# Reading a nanobody interface on a fibronectin domain of receptor-type tyrosine-protein phosphatase delta

The target is a fibronectin type-III domain of mouse receptor-type tyrosine-protein phosphatase delta.

Target sequence: VPGKPRLVINHTQMNTALIQWHPPVDTFGPLQGYRLKFGRKDMEPLTTLEFSEKEDHFTATDIHKGASYVFRLSARNKVGFGEEMVKEISVPEE

Starting nanobody, numbered sequentially along the chain: EVQLVESGGGTVQPGGSLRLSCEVSGTGFRILDAGWDRQAPGKQRELVATIDEDGSTSYADSVKGRFAISRDKDKNTVYLEMNNLKPEDTAVYYCDVLWTYPGGWFEELSWGQGTQVTVSS

Structure prediction before any mutation:
Amino acid sequence: VPGKPRLVINHTQMNTALIQWHPPVDTFGPLQGYRLKFGRKDMEPLTTLEFSEKEDHFTATDIHKGASYVFRLSARNKVGFGEEMVKEISVPEE
Amino acid sequence: EVQLVESGGGTVQPGGSLRLSCEVSGTGFRILDAGWDRQAPGKQRELVATIDEDGSTSYADSVKGRFAISRDKDKNTVYLEMNNLKPEDTAVYYCDVLWTYPGGWFEELSWGQGTQVTVSS
Repeated sequence: VPGKPRLVINHTQMNTALIQWHPPVDTFGPLQGYRLKFGRKDMEPLTTLEFSEKEDHFTATDIHKGASYVFRLSARNKVGFGEEMVKEISVPEE
Repeated sequence: EVQLVESGGGTVQPGGSLRLSCEVSGTGFRILDAGWDRQAPGKQRELVATIDEDGSTSYADSVKGRFAISRDKDKNTVYLEMNNLKPEDTAVYYCDVLWTYPGGWFEELSWGQGTQVTVSS
């Protein structure tokens, strides 16, 4: 399975977050896609989205001020999904 | 904002060694992870080594066993030790750093202008 991808989370206007990623250095064969799980910290279930190997970003909307969010991203090859990169972000009140 | 300054590049013979340094400066920042990329003429930029916040390292197959990435949290400096260098290692090497401000909710990936490594007889 692939190693951890690199995950970059940035603020955009209108209470959105831009989530960008880069392939892991260790893919162990051609990548076939990515899986992002995200949502409010301590609130289940997380939203799960899957992306092709050619996609490298996603814009999350409805990001609430003062809330904390968790993002879990993994890459997939023919063997399966690899190790998750996990990040937590706390959104400022304003 | 942060500024990245790479050093340590140069010309060496095959089998030689170099140690690259990347000094990160600025105010009120924290480095989350770091890496080294390289780009040979006419080739795509290639990520060759990474080190994450807990110190875990990863390497491209082409450099495993020859390159070692490390960091000094007290000096905000990232290193790449390159041993047993080969002509195919010739490239401009770029340090990259993912960083944030304490209490911030966003992250930024920054990289320097690069340092040239040339391996030739």

Every structure and every effect on binding described here is computed, not measured at the bench.

## 1. p.Phe106Ser

The first mutant carries one swap, p.Phe106Ser, in CDR3 of the binder. In the starting design, Phe106 lies against the target's Asn10, a polar neighbour for a greasy ring.

The swap is expected to enhance affinity, and the serine version becomes the parent. Ser106 still rests on the target's Asn10 and adds hydrogen bonds to the target's His11, one of them to its backbone. Next door, binder Trp105 also comes to lie against the target's Ile9. A likely reason is that serine's hydroxyl can hydrogen-bond with this polar stretch, which phenylalanine's side chain cannot do.

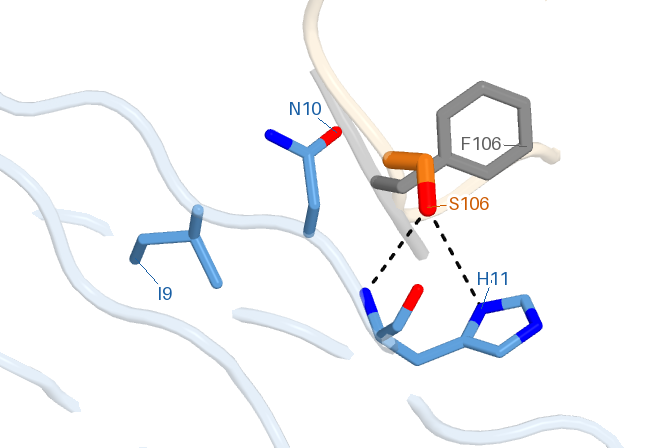
Close-up of p.Phe106Ser, with the old side chain in gray, the new one in orange and target residues Ile9, Asn10 and His11 in blue. In every panel, a dashed line is a polar contact in that particular model; the text follows the consensus of the predictions, so the two can differ.

## 2. p.Ser58Ala, p.Tyr59Val, p.Asp96Gly and p.Ser106Thr

This mutant combines four swaps. In CDR2, p.Ser58Ala and p.Tyr59Val alter residues that only graze the target's Val25, with Tyr59 also near Asp26. In CDR3, p.Asp96Gly removes a side chain that forms a salt bridge with the target's Arg6, and p.Ser106Thr alters the serine that hydrogen-bonds to the target's His11.

The combination is a far poorer predicted binder, so the parent is unchanged. The model does not place this mutant reliably on the target, and no new contacts can be read from it. Glycine has no charge to offer Arg6, which may account for part of the loss, but the four swaps are not separated here.

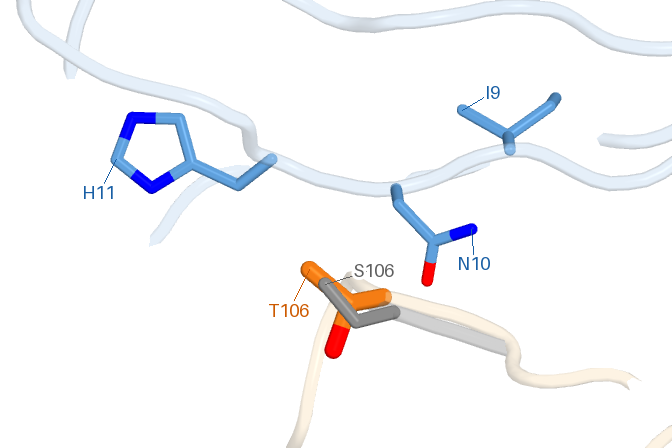
Close-up of p.Ser106Thr with target residues Ile9, Asn10 and His11.

## 3. p.Leu32Ala, p.Gly35Ala, p.Ser58Thr and p.Glu107Gln

Two of these swaps sit in CDR1: p.Leu32Ala, at a residue with no lasting contact, and p.Gly35Ala, at one that brushes the target's Arg6. p.Ser58Thr is in CDR2, at the light contact with Val25. The fourth, p.Glu107Gln, is in CDR3, at a busy residue. Glu107 hydrogen-bonds through its backbone to the target's Ile9 and Asn10, and through its side chain to the backbone of Ile9. It also lies along the target's Lys87 and forms a salt bridge with it.

Binding is predicted to diminish sharply, and the parent stays in place. Again the model gives no dependable placement from which to read contacts. Glutamine is close to glutamate in size but uncharged, so losing the attraction to Lys87 is a plausible contributor. The other three swaps could matter as well.

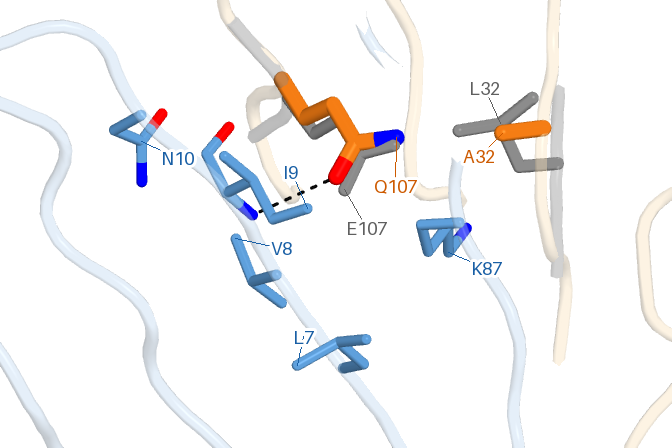
Close-up of p.Glu107Gln and p.Leu32Ala with target residues Leu7, Val8, Ile9, Asn10 and Lys87.

## 4. p.Leu98Ile and p.Ser106Trp

Both swaps are in CDR3. In the parent, Leu98 sits against the target's Val8, while Ser106 touches Asn10 and hydrogen-bonds to His11. p.Leu98Ile exchanges one branched aliphatic side chain for another; p.Ser106Trp replaces a small polar side chain with a large aromatic one.

The pair makes a better predicted binder and becomes the new parent. Ile98 now reaches the target's Arg6 as well as Val8, and Trp106 spreads over Asn10 and His11. Binder Thr50 comes to rest on Arg6 and Glu107 on Ile9, while Trp105 gives up its contacts with Ile9 and Asn10. The serine's hydrogen bonds are gone; the broad surface of the indole may make up for them. Which of the two swaps matters more is not resolved.

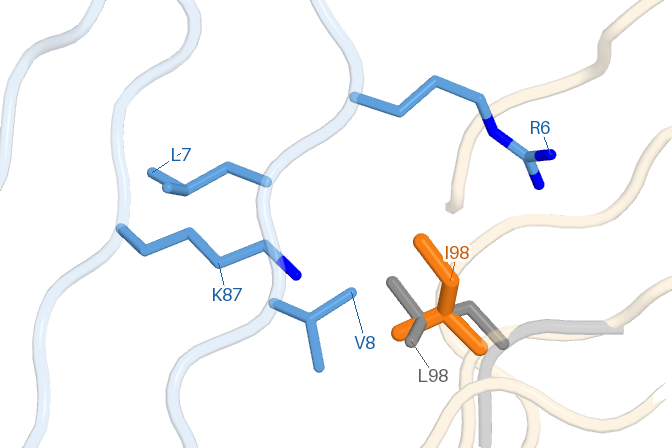
Close-up of p.Leu98Ile with target residues Arg6, Leu7, Val8 and Lys87.

## 5. p.Thr50Asp, p.Tyr59Thr, p.Asp96Glu and p.Trp106His

Here two CDR2 swaps join two in CDR3. Thr50, which rests on the target's Arg6, changes through p.Thr50Asp; Tyr59, near Val25 and Asp26, through p.Tyr59Thr. p.Asp96Glu lengthens the acid paired with Arg6, and p.Trp106His trims the indole lying over Asn10 and His11.

Together they are expected to reduce affinity, though not drastically, and the parent is retained. Glu96 keeps the salt bridge with Arg6. Asp50 shifts from Arg6 to Val25, which binder Ser58 now also meets, and Thr59 makes the same faint contacts as the tyrosine did. His106 hydrogen-bonds to Asn10 and rests on it, but no longer covers His11. Histidine's smaller ring may therefore be part of the cost, though this mutant cannot isolate it.

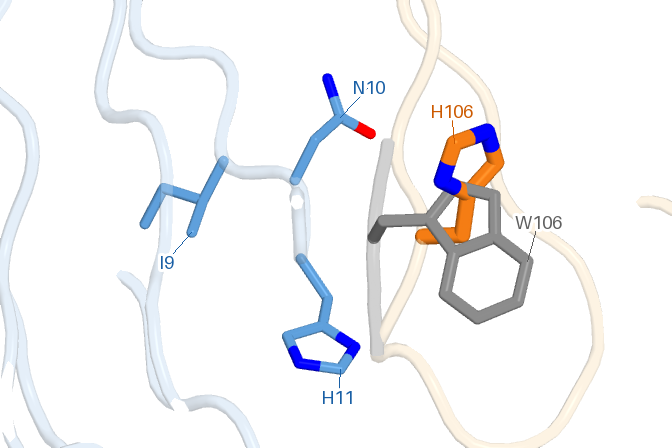
Close-up of p.Trp106His with target residues Ile9, Asn10 and His11.

## 6. p.Thr50Leu and p.Asp96Leu

Both swaps bring leucine to the surroundings of the target's Arg6. p.Thr50Leu replaces a CDR2 threonine that rests on this arginine, and p.Asp96Leu replaces the CDR3 aspartate that forms a salt bridge with it.

This is a much poorer predicted binder than the parent, which carries on. The mutant has no trustworthy modelled position on the target, so its contacts stay unknown. Leucine cannot form a salt bridge, and leaving Arg6 without that partner is a reasonable explanation, although the change at 50 may share the blame.

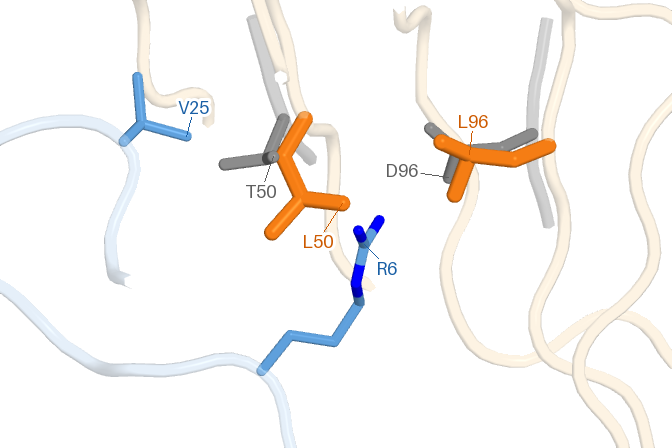
Close-up of p.Thr50Leu and p.Asp96Leu with target residues Arg6 and Val25.

## 7. p.Leu32Val, p.Asp33Tyr, p.Glu108Leu and p.Leu109Tyr

The CDR1 swaps are p.Leu32Val, at a residue skimming the target's Lys87, and p.Asp33Tyr, at an acid close to Arg6 and Met85. In CDR3, p.Glu108Leu changes a residue at the edge of Val8, and p.Leu109Tyr changes one that lies against His22.

The mutant is predicted to lose a great deal of binding, and the parent holds. No new contacts can be described with confidence. One possible factor is that p.Asp33Tyr takes a negative charge away from the neighbourhood of Arg6, but nothing here singles it out from its three companions.

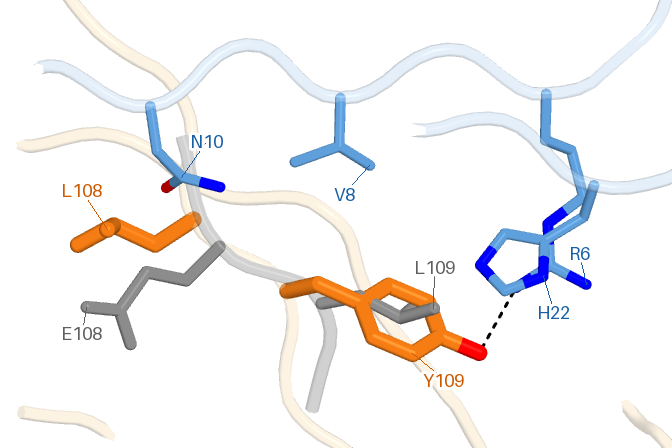
Close-up of p.Leu109Tyr and p.Glu108Leu with target residues Arg6, Val8, Asn10 and His22.

## 8. p.Ile98Gly

A single swap, p.Ile98Gly, strips the side chain from a CDR3 position. In the parent, Ile98 lies against the target's Val8 and the neighbouring Arg6.

The effect is large: glycine here is expected to reduce affinity severely, and isoleucine stays in the parent. The model finds no reliable placement for the mutant. With no other change involved, the loss belongs to this swap, probably because glycine has no side chain to cover Val8.

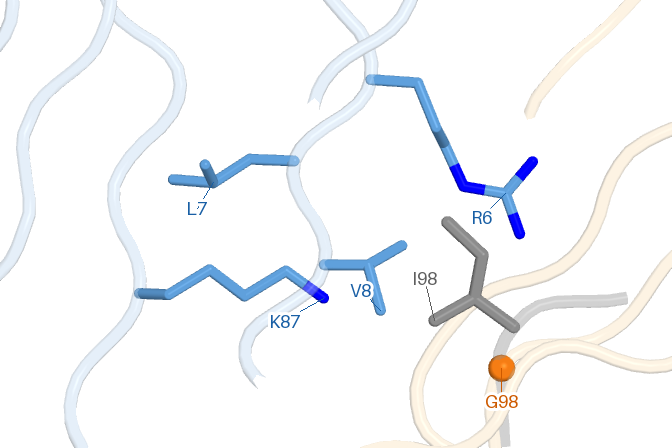
Close-up of p.Ile98Gly with target residues Arg6, Leu7, Val8 and Lys87.

## 9. p.Tyr59Glu

In CDR2, p.Tyr59Glu turns an aromatic residue into an acidic one. Tyr59 makes only slight contact with the target's Val25 and Asp26.

Predicted binding is essentially unchanged, and the tyrosine parent is kept. Glu59 makes the same slight contacts with the same two residues. A negative charge near Asp26 might be expected to hurt, yet no penalty appears, perhaps because the contact is so light.

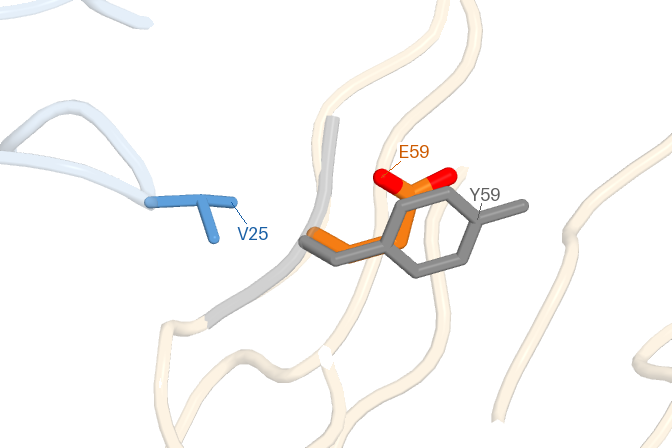
Close-up of p.Tyr59Glu with target residue Val25.

## 10. p.Ile98Trp

CDR3 position 98 changes again, this time to a much larger side chain: p.Ile98Trp. The isoleucine it replaces rests on the target's Arg6 and Val8.

Tryptophan is a far poorer predicted binder at this position, and the parent keeps its isoleucine. No dependable contacts emerge for Trp98. The likely problem is size, with the indole too bulky for the space that isoleucine fills.

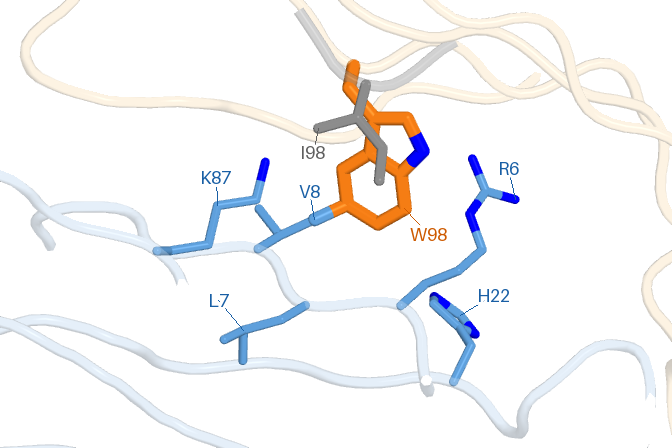
Close-up of p.Ile98Trp with target residues Arg6, Leu7, Val8, His22 and Lys87.

## 11. p.Gly35Leu and p.Ser58Asn

p.Gly35Leu puts a sizeable aliphatic side chain in CDR1, where glycine just meets the target's Arg6. p.Ser58Asn enlarges a polar CDR2 residue at the margin of Val25.

The two together are predicted to diminish binding heavily, so neither is carried forward. The modelled position is too uncertain to show what either new residue touches. Leucine's added bulk at a glycine position is a plausible cause, but the asparagine was not tested apart from it.

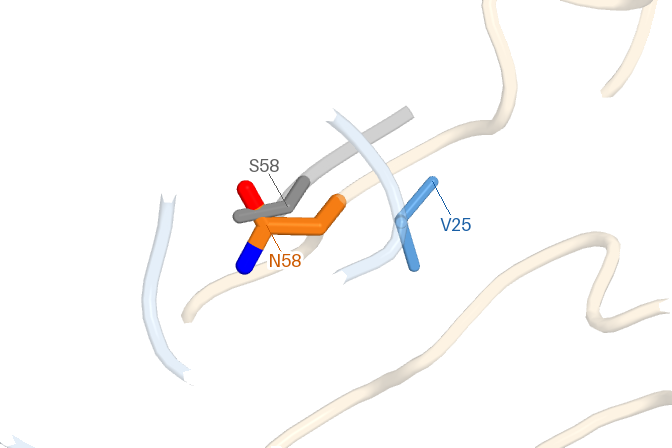
Close-up of p.Ser58Asn with target residue Val25.

## 12. p.Glu108Arg

p.Glu108Arg reverses the charge of a CDR3 residue. Glu108 has only a passing contact with the target's Val8.

The mutant is predicted to bind about as well as the parent, which is kept. Arg108 forms a hydrogen bond to the target's Asn10, but this brings no predicted gain. The contacts do not explain why the new bond counts for so little.

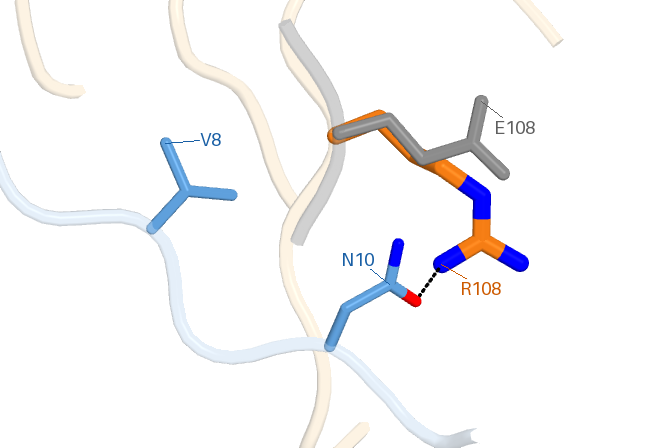
Close-up of p.Glu108Arg with target residues Val8 and Asn10.

## 13. p.Leu32Met, p.Thr50Lys, p.Ser58Ile and p.Trp105Tyr

Four swaps span all three CDRs. p.Leu32Met affects the CDR1 residue near Lys87. In CDR2, p.Thr50Lys changes the threonine resting on Arg6, and p.Ser58Ile the serine beside Val25. In CDR3, p.Trp105Tyr replaces the tryptophan that lies across the target's His11, Ala17, Ile89, Val91 and Pro92.

Affinity is expected to fall steeply, and the parent remains. No reliable set of contacts replaces the old one. Lysine at 50 would bring a positive charge towards the positive Arg6, which may weigh against it, but the mutant does not reveal how much each swap costs.

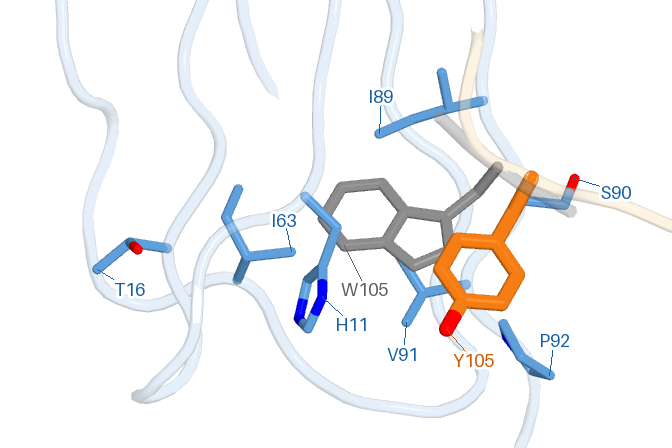
Close-up of p.Trp105Tyr with target residues His11, Thr16, Ile63, Ile89, Ser90, Val91 and Pro92.

## 14. p.Ser58Ala

p.Ser58Ala is made alone, in CDR2. The parent's Ser58 has a marginal contact with the target's Val25.

The swap is predicted to boost binding, and Ala58 enters the parent. The new residue lightly meets Val25 and Asp26, so the visible contacts hardly change. Alanine's nonpolar side chain may sit more comfortably beside Val25 than serine's hydroxyl, though such small differences explain the gain only in part.

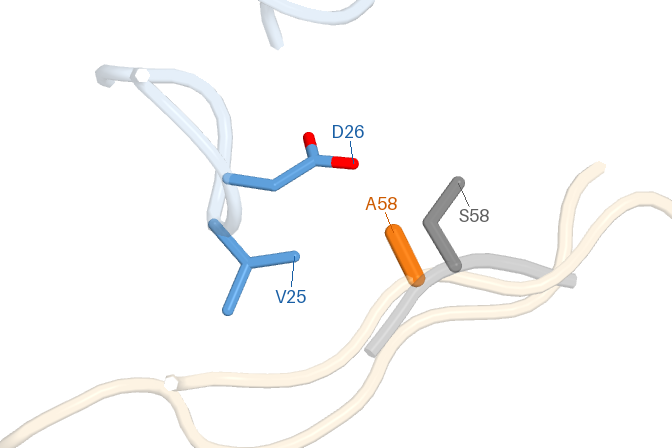
Close-up of p.Ser58Ala with target residues Val25 and Asp26.

## 15. p.Tyr59Met

p.Tyr59Met replaces the CDR2 tyrosine with a flexible, nonpolar side chain. As before, Tyr59 is only loosely in touch with the target's Val25 and Asp26.

There is no meaningful change in predicted affinity, and tyrosine stays. Met59 keeps the same loose contacts, which fits a position where the identity of the side chain has little influence.

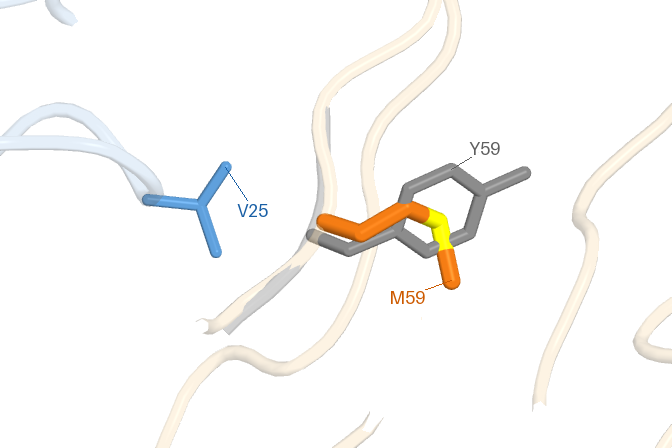
Close-up of p.Tyr59Met with target residue Val25.

## 16. p.Asp52Glu, p.Tyr59Val, p.Asp96Tyr and p.Ile98Leu

In CDR2, p.Asp52Glu lengthens the acid that forms a salt bridge with the target's Lys4, and p.Tyr59Val shortens the neighbour of Val25 and Asp26. In CDR3, p.Asp96Tyr replaces the acid paired with Arg6, and p.Ile98Leu alters the residue set against Val8.

The result is a drastically poorer predicted binder, and the parent is untouched. The model supports no firm contacts for the new side chains. Tyrosine at 96 lacks the negative charge that pairs with Arg6, a likely contributor, while the share of the other swaps is unknown.

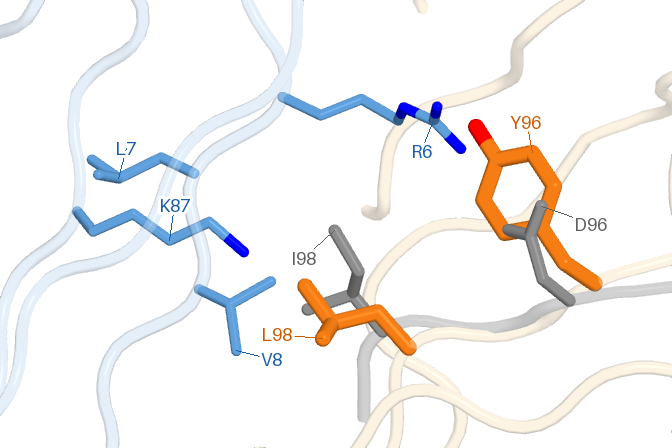
Close-up of p.Ile98Leu and p.Asp96Tyr with target residues Arg6, Leu7, Val8 and Lys87.

## 17. p.Ser56Arg, p.Gly104Ala, p.Glu107Asp and p.Leu109His

p.Ser56Arg falls in CDR2, at a residue without lasting contact. The rest are in CDR3. p.Gly104Ala alters a glycine skirting the target's Glu88, Ile89 and Ser90. p.Glu107Asp shortens the acid that is bonded to Ile9 and Lys87 and rests on both, and p.Leu109His replaces the leucine against His22.

This combination is a better predicted binder and becomes the parent. Asp107 keeps the salt bridge with Lys87 and both hydrogen bonds to Ile9, and now rests on Val8. His109 lies against Val8 and His22 and hydrogen-bonds to His22. Arg56 and Ala104 have no steady contact. Elsewhere, binder Asp33 pairs with Arg6 and Trp105 meets His11. Histidine's ability to both pack and hydrogen-bond may help, but the gain belongs to the group.

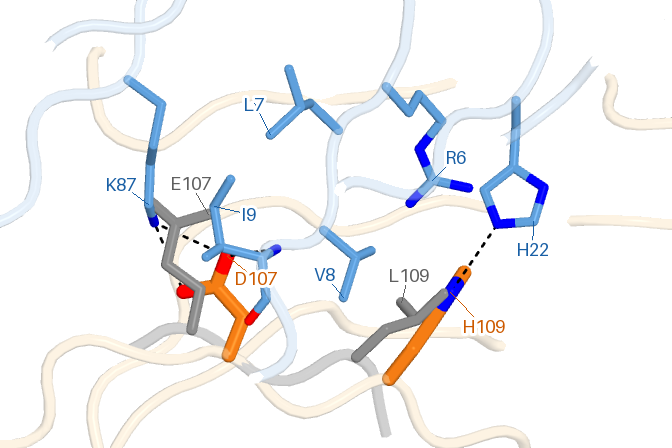
Close-up of p.Glu107Asp and p.Leu109His with target residues Arg6, Leu7, Val8, Ile9, His22 and Lys87.

## The final design

The last mutant is the best overall, and is predicted to bind far better than the starting nanobody. Its modelled interface carries moderate confidence.

Final nanobody: EVQLVESGGGTVQPGGSLRLSCEVSGTGFRILDAGWDRQAPGKQRELVATIDEDGRTAYADSVKGRFAISRDKDKNTVYLEMNNLKPEDTAVYYCDVIWTYPGAWWDEHSWGQGTQVTVSS

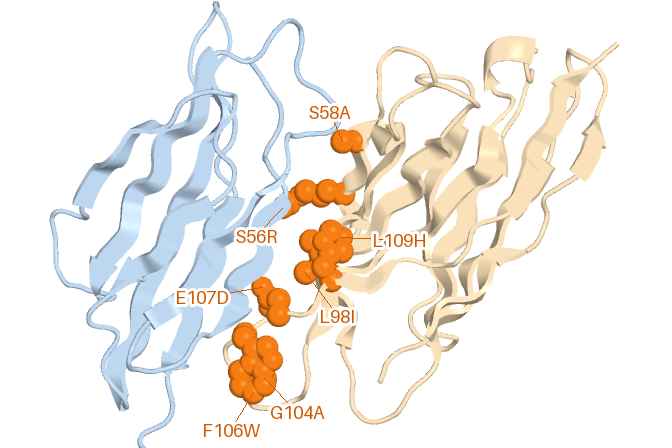
The whole final complex, with the target in pale blue, the binder in pale orange and the side chains that differ from the start as orange spheres.

## What this target wants from a binder

The predictions favor acidic side chains opposite the target's basic residues: Asp33 and Asp96 for Arg6, Asp52 for Lys4, and an acid at 107 for Lys87. Every mutant that neutralizes 33, 96 or 107 fares far worse, though always alongside other swaps. Glutamate at 96 preserves the salt bridge, and aspartate at 107 fits within a group that improves.

Position 98 needs a mid-sized aliphatic side chain against Val8. Isoleucine serves well, while glycine and tryptophan, each tested alone, are severely unfavorable. At 105, a broad hydrophobic tryptophan covers His11, Ala17, Ile89, Val91 and Pro92; it is best kept, although its replacement was tested only in company.

At 106, serine improves on phenylalanine, and tryptophan appears in a further improved pair. At 109, a histidine that meets His22 belongs to the best design, but its own contribution is unproven. Small, nonpolar alanine is favored at 58, while 59 and 108 tolerate very different side chains and offer little leverage.

The things to avoid are uncharged replacements for the key acids, an empty or overfilled position 98, and, more tentatively, added bulk at Gly35 or a positive charge at 50 near Arg6.